# Mutating a nanobody against a ribbon-helix-helix protein

The target was a bacterial ribbon-helix-helix domain-containing protein.

Target sequence: MTYSTLGQPRSIRINGRRTSLRLEPVAWLSLFDIAEREAMSPDELIERIATEKAPERCLASAVRVFVADYWQQGGHL

Starting nanobody, numbered sequentially along the chain: QVQLVETGGGLVQAGGSLRLSCAASGNVESIYVLGWYRQAPGKQRELVAAISRRGHTIYADSVQGRFTISRDNAKNAVYLQMNSLTPEDTAVYFCNAKDMNRDEGVGGGGYWGQGTQVTVSS

Here is the predicted structure of the unmutated complex.
């Protein structure tokens, strides 16, 4: 992702439903790095995060925590 | 601890070019995003460009097509090539490193360099 549209909400598919996700630009960069490293699309990675989060937790919050934790855990899912 | 040292700032005529460099040292293995921010007098600091470990990049709208961020992983350095400069690009430019062990979350804090002044004369 190399354009100014970073930081705007993105439409993503979660279990067949479209939803909107807004993250800071650098959070998107880190998410894309992780997705590439794990051989997933960004949508696939986000869907996995959404499935594993507590139901009441905001998706954006879960993604931010996941990204921070991923590198701290040595770069493994 | 990560230390960041910026070089390459200075005075340049409008239409000119500058290349900023930022050398990272210390516990550089924990850095996941390197970036350039700038702050003009009386304005808030703004993101200019950022680059991930694997080379994904982002740019502010105002610099898209004129600035290029790159990194040299062997030297632990990040660069900002700034072309077609205008007086509106005048600011202090800061190198920033996002560290995976910080509790500020992905969009926050990290380590900052001291800043380097870029002045574009008309």
């Amino acid at each position: 992702m190399t354009y100014s549209t970073l930081g705007q909400p993105r439409s993503i598919r979660i279990n067949g439903r479209r939803t909107s996700l807004r993250l800071e630009p650098v959070a998107w960069l880190s998410l894309f790095d992780i997705a590439e490293r794990e051989a997933m699309s960004p949508d696939e990675l986000i869907e996995r995060i959404a499935t594993e989060k507590a139901p009441e937790r905001c998706l954006a919050s879960a993604v931010r925590v996941f990204v921070a934790d991923y590198w701290q855990q040595g770069g493994h899912l | 601890q990560v230390q960041l040292v910026e070089t390459g700032g200075g005075l340049v005529q409008a239409g000119g070019s500058l290349r900023l460099s930022c050398a990272a040292s210390g516990n550089v293995e924990s850095i996941y995003v390197l970036g350039w921010y700038r702050q003009a007098p009386g304005k808030q600091r703004e993101l200019v460009a950022a680059i991930s470990r694997r080379g994904h990049t982002i740019y502010a709208d105002s610099v898209q097509g004129r600035f290029t961020i790159s990194r040299d992983n062997a030297k632990n350095a990040v660069y900002l090539q700034m072309n077609s400069l205008t007086p509106e690009d005048t600011a202090v430019y800061f190198c920033n490193a996002k560290d995976m062990n910080r509790d500020e979350g992905v969009g926050g804090g990290g380590y900052w360099g001291q800043g380097t002044q870029v002045t574009v004369s008309s």

All structures and binding outcomes described here were computed, not measured.

1. The V106F mutant was built from the starting design, the first incumbent, and was predicted to bind neither more nor less tightly. In the binder's CDR3 loop, Val106 lay against the target's Val26, Ala27 and Val67. Phenylalanine covered the same hydrophobic patch and reached target Glu24, while binder Asp61 lost a hydrogen bond to target Ser4. The larger side chain brought no net benefit, so valine stayed.

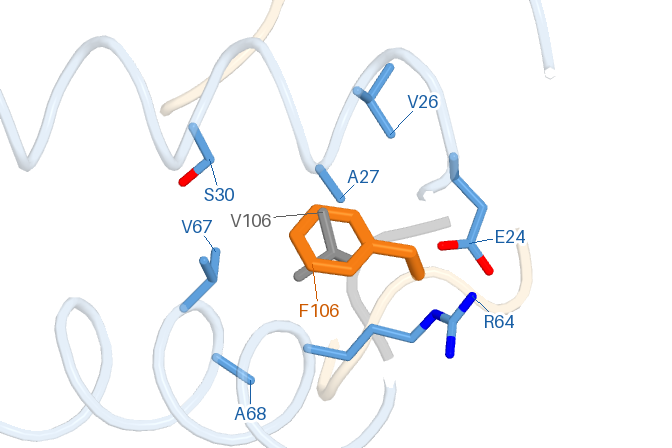
V106F near target Glu24, Val26, Ala27 and Val67, with the old side chain gray, the new one orange and target residues blue. Throughout, dashed lines are the polar contacts of just the one model drawn; the text counts only contacts that most of the models share.

2. The V33T mutant, set against the incumbent, was a weaker predicted binder. Val33 in CDR1 had rested on the target's Val26 and Leu29. Threonine is similar in shape but carries a hydroxyl, which probably suited those greasy neighbors poorly, although the mutant could not be placed reliably on the target.

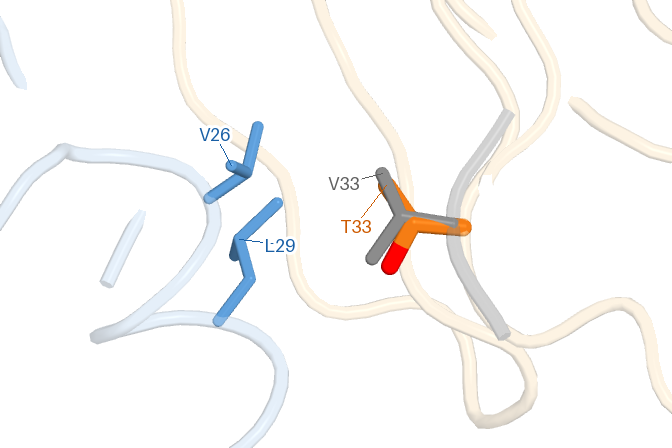
V33T laid onto the earlier design's pose, beside target Val26 and Leu29.

3. With R54Y+M100L, predicted binding improved, and both mutations were kept. Arg54 in CDR2 had formed a salt bridge with target Glu36 but also sat near the positively charged target Arg37. Tyrosine gave up the bridge and removed the like-charge pairing, while keeping the packing on target Asp33, Glu36 and Arg37 and the backbone hydrogen bond to Asp33. In CDR3, Leu100 met target Trp71 as methionine had. Relief of repulsion is a plausible explanation, but neither mutation was tested alone.

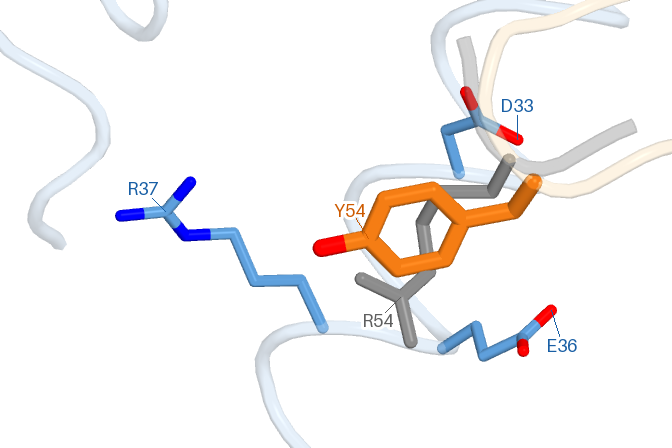
R54Y with target Asp33, Glu36 and Arg37.

4. The Y59Q+L100I mutant, made from the new incumbent, came out about level in predicted binding. In CDR2, Gln59 lost the backbone hydrogen bond that tyrosine had shared with target Tyr3. Binder Ile100 stayed on target Trp71 and added packing and a backbone hydrogen bond to neighboring Gln72. Loss and gain may have cancelled, and neither mutation was retained.

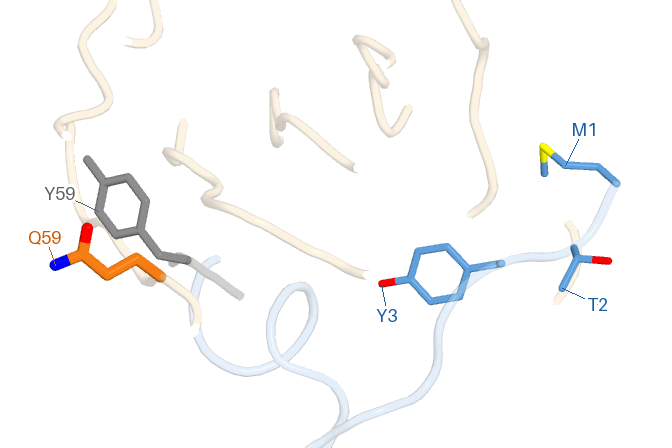
Y59Q beside target Met1, Thr2 and Tyr3.

5. Compared with the incumbent, Y32L was a stronger binder in the model and took its place. In the incumbent, Tyr32 of CDR1 leaned on target Ser30, whereas leucine settled against target Trp71, whose broad ring is a natural partner for an aliphatic side chain. Binder Leu47 also reached target Leu6, and binder Tyr54 gained a hydrogen bond to target Arg37, so some of the benefit may have been indirect.

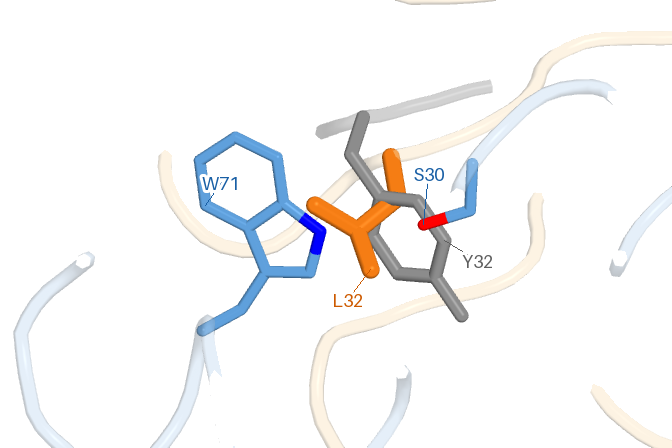
Y32L with target Ser30 and Trp71.

6. With I58E, computed binding strengthened, and the mutation was carried forward. Ile58 in CDR2 had touched the target's Tyr3, Leu6, Pro25 and Leu29. Glutamate kept the last two and formed a salt bridge with target Arg10 as the nanobody shifted. The charge pair apparently outweighed the losses, which included the new contacts of binder Leu47 and Tyr54.

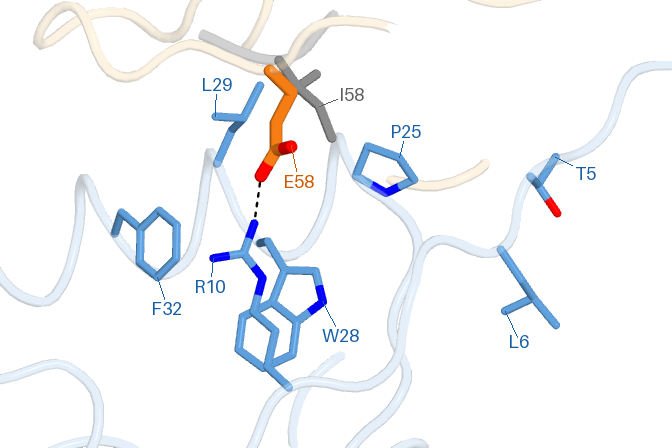
I58E among target Leu6, Arg10, Pro25 and Leu29.

7. The G108F mutant was derived from that design, and its predicted affinity was about the same. Gly108 in CDR3 had only grazed target Tyr3, while phenylalanine spread over target Glu24, Val26, Ala27 and Val67. Binder Val106 lost its hold on the last two, suggesting that one hydrophobic side chain had simply displaced another. The incumbent stood.

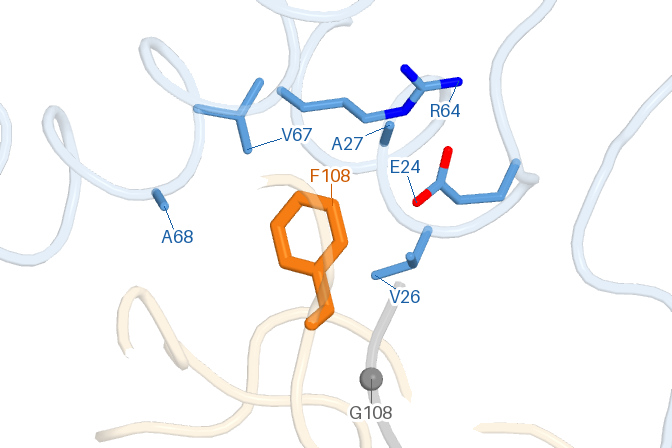
G108F with target Glu24, Val26, Ala27 and Val67.

8. The V106G mutant was modelled as equivalent to the incumbent and was not adopted. Removing this CDR3 side chain erased its packing on target Val26, Ala27 and Val67, while binder Arg102 picked up target Ala68. Despite its contacts, the valine seemed dispensable.

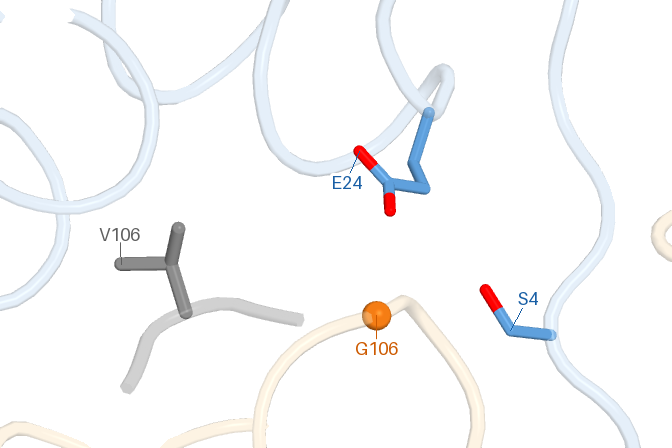
V106G near target Ser4 and Glu24, with the old binder laid onto the new pose.

9. With Y54I, predicted binding weakened sharply. Isoleucine at this CDR2 position still touched target Asp33 and Glu36, but lost the contact with Arg37 and the backbone hydrogen bond to Asp33. The nanobody moved, and a new hydrogen bond from its His56 to that aspartate did not make up the difference. A short, branched side chain probably could not span this stretch of target helix.

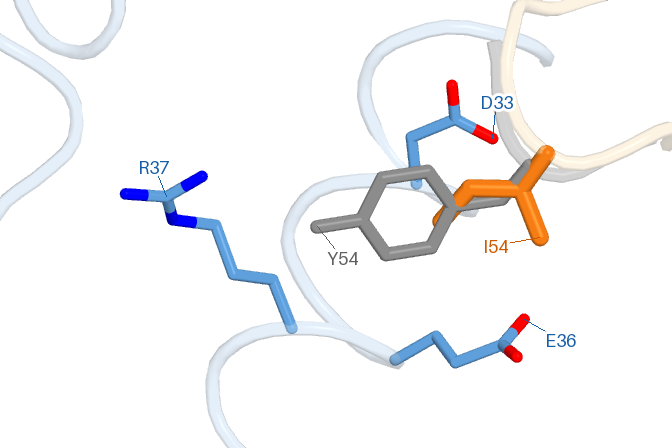
Y54I with target Asp33, Glu36 and Arg37.

10. The L32M+I51Y mutant was built on the incumbent and was the weaker predicted binder of the two. Met32 in CDR1 still met target Trp71, and Tyr51 in CDR2 only brushed target Leu29, as isoleucine had. The visible loss was at binder Val33, which came away from target Val26 and Leu29. Either mutation could have been responsible.

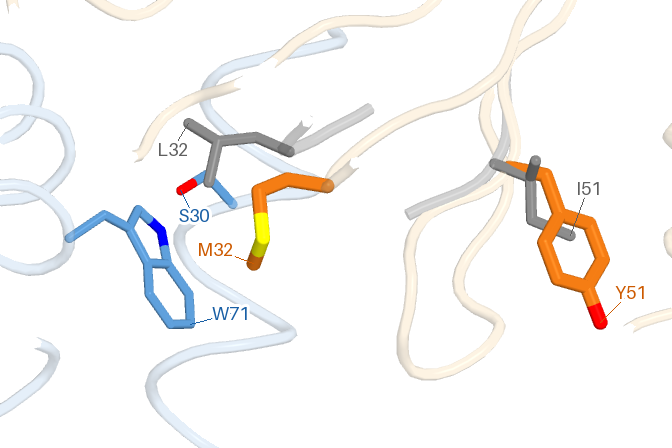
L32M+I51Y, shown with target Ser30 and Trp71.

11. Set against the incumbent, Y54I+V106A was predicted to be a far weaker binder. The mutations shortened the CDR2 residue lying along target Asp33, Glu36 and Arg37 and the CDR3 residue on the hydrophobic patch. No dependable pose emerged to explain the result, though the earlier single mutants pointed toward Y54I.

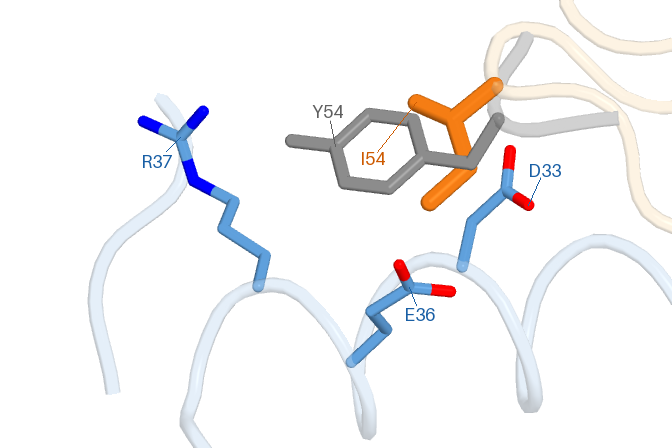
The Y54I mutation of this pair, with target Asp33, Glu36 and Arg37.

12. With R53I, computed binding fell steeply. Arg53 in CDR2 had made a backbone hydrogen bond to target Asp33. A branched, uncharged replacement might have distorted the loop or removed a helpful charge near that aspartate, but the mutant's placement was too uncertain to tell.

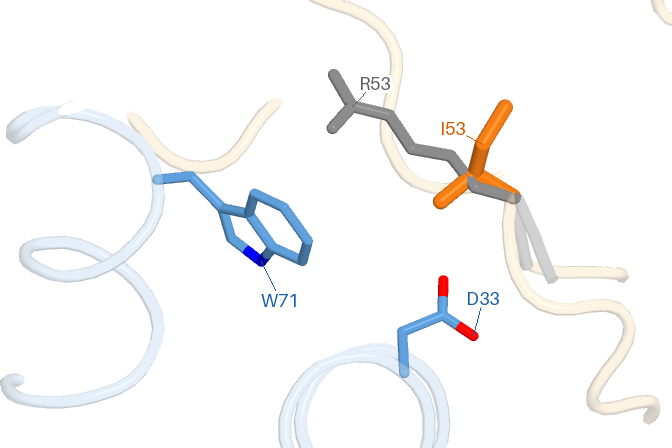
R53I laid onto the earlier design's pose, with target Asp33 and Trp71.

13. The K98G+D99S mutant, made from the incumbent, was predicted to bind more strongly and replaced it. In CDR3, Lys98 had pressed on target Val26 and Asp99 had lacked a consistent partner. Their smaller replacements only skimmed Val26, but the nanobody repositioned. Its Leu32 added target Val26 and Ser30, its Tyr54 regained the hydrogen bond to target Arg37, and its Leu100 left target Trp71 to lie on Val26, Ala27, Val67 and Ala68. Together the mutations may have made room for a better fit, despite lost packing at binder Glu58 and Val106.

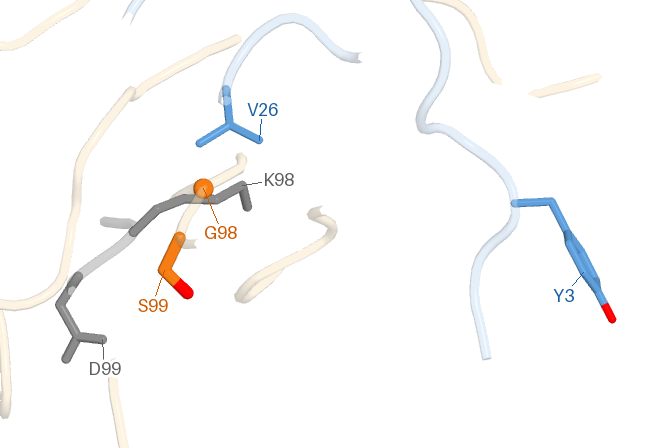
K98G+D99S with target Tyr3 and Val26.

14. Next to this new incumbent, Y54I+D103V was a weaker binder in the model. Binder Ile54 lacked tyrosine's hydrogen bonds to target Asp33 and Arg37, along with its packing on Arg37. Position 103 in CDR3 had no lasting contact before or after, making Y54I the likelier cause.

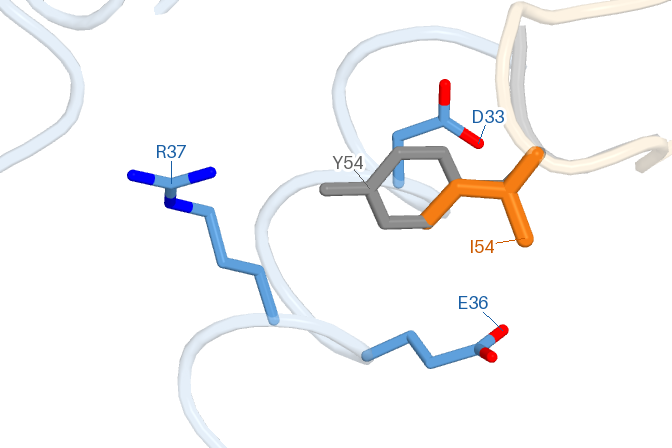
Y54I from this double mutant, beside target Asp33, Glu36 and Arg37.

15. With G108F, now in the altered CDR3, predicted binding held steady. Where glycine had made only glancing contacts, phenylalanine covered target Val26, Ala27, Arg64, Val67 and Ala68. This time binder Leu100 gave way, returning to target Trp71. It again looked like an exchange of occupants on one patch, and glycine was kept.

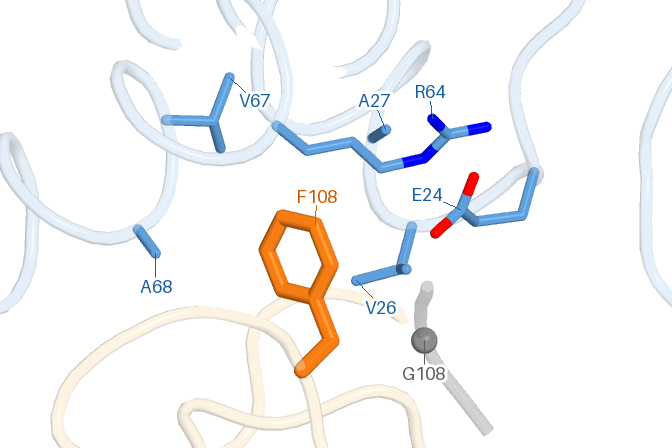
G108F near target Val26, Ala27, Arg64, Val67 and Ala68, with the old binder laid onto the new pose.

16. The Y54I mutant was rebuilt from the current incumbent, and its predicted binding was weaker. Isoleucine again kept its packing on target Asp33 and Glu36 but lost Arg37 and both hydrogen bonds. This CDR2 mutation was therefore costly without D103V, though less so than before CDR3 changed.

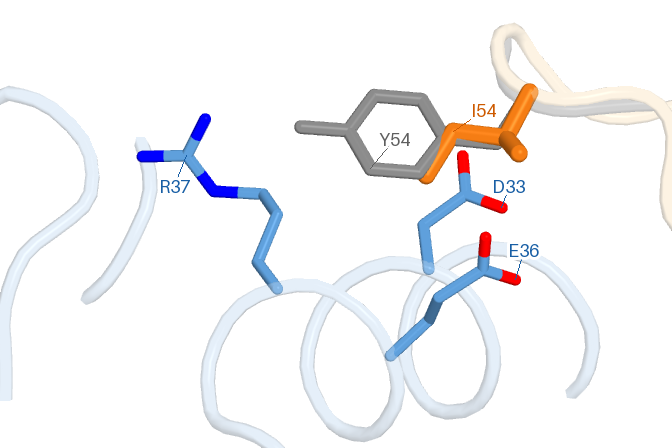
Y54I alone, with target Asp33, Glu36 and Arg37.

17. The E104V+G108L mutant roughly matched the incumbent in computed affinity and was set aside. In CDR3, position 104 found no stable partner either way, and Leu108 merely grazed target Thr5 and Glu24. The added hydrophobic groups apparently had little to bury against. Binder Tyr54 lost its hydrogen bond to target Arg37 at no evident cost.

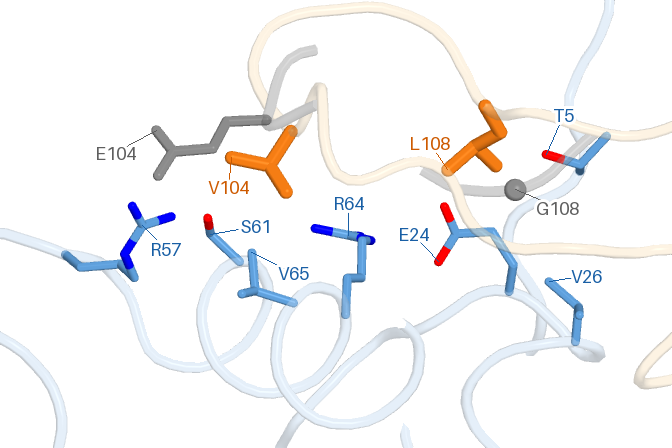
E104V+G108L with target Thr5, Glu24, Val26 and Arg64.

18. With G107D, modelled binding was essentially unchanged, and the incumbent remained. Gly107 in CDR3 had lightly touched target Thr5, Glu24 and Arg64. Aspartate formed no persistent contact, even with the oppositely charged arginine, although binder Val106 gained packing on target Glu24.

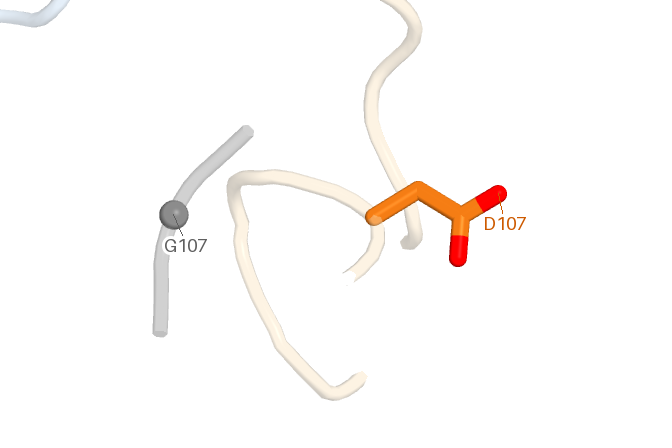
G107D with the old binder laid onto the new pose and no target residue close enough to draw.

19. The G107M mutant came from the same incumbent and was predicted to be neither stronger nor weaker. Methionine only brushed target Glu24 and Arg64, while binder Val106 gained a contact with that arginine. This CDR3 position seemed too peripheral to matter, and glycine stayed.

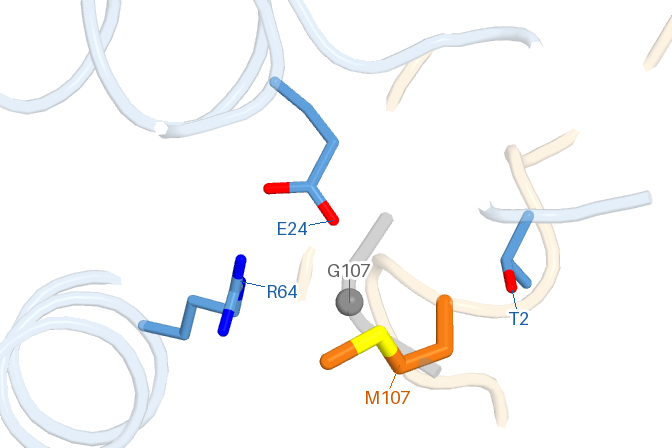
G107M with target Thr2, Glu24 and Arg64.

The best design overall was mutant 13, which carried Y32L+R54Y+I58E+K98G+D99S+M100L. It was predicted to bind far better than the starting nanobody, with a confidently modelled interface.

Final sequence: QVQLVETGGGLVQAGGSLRLSCAASGNVESILVLGWYRQAPGKQRELVAAISRYGHTEYADSVQGRFTISRDNAKNAVYLQMNSLTPEDTAVYFCNAGSLNRDEGVGGGGYWGQGTQVTVSS

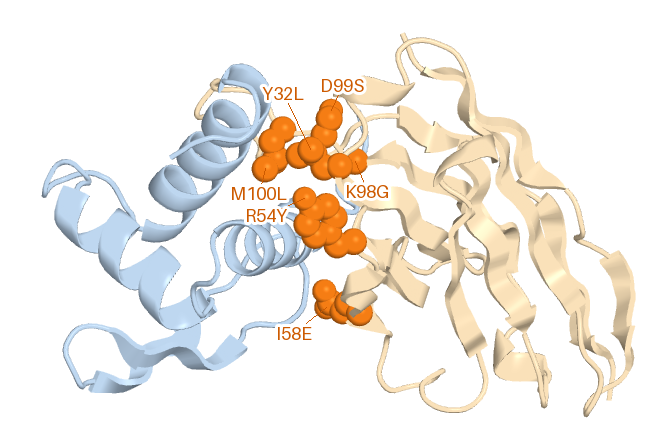
The final complex, with the target pale blue, the binder pale orange and side chains that differ from the start as orange spheres.

The predictions favored a binder whose CDR2 gripped the target helix bearing Asp33, Glu36 and Arg37. Binder Ser52, Arg53 and Tyr54 all hydrogen-bonded to that aspartate, and binder His56 to the glutamate. Position 54 did best with tyrosine, plausibly because it is long and uncharged, and position 58 with a glutamate able to reach target Arg10.

They also favored aliphatic side chains on the target's hydrophobic surface: binder Leu32 on Trp71 and Val26, binder Val33 on Val26 and Leu29, and binder Leu100 on the patch around Ala27 and Val67. Small residues at binder positions 98 and 99 helped as a pair, in a design where binder Arg102 formed a salt bridge with target Asp69.

The changes to avoid in the binder, by these predictions, were isoleucine at 53 or 54, a polar threonine at 33, and the L32M+I51Y combination. Extra bulk at positions 106 to 108 offered no predicted gain, since it mostly missed the target or landed on surface the binder already covered.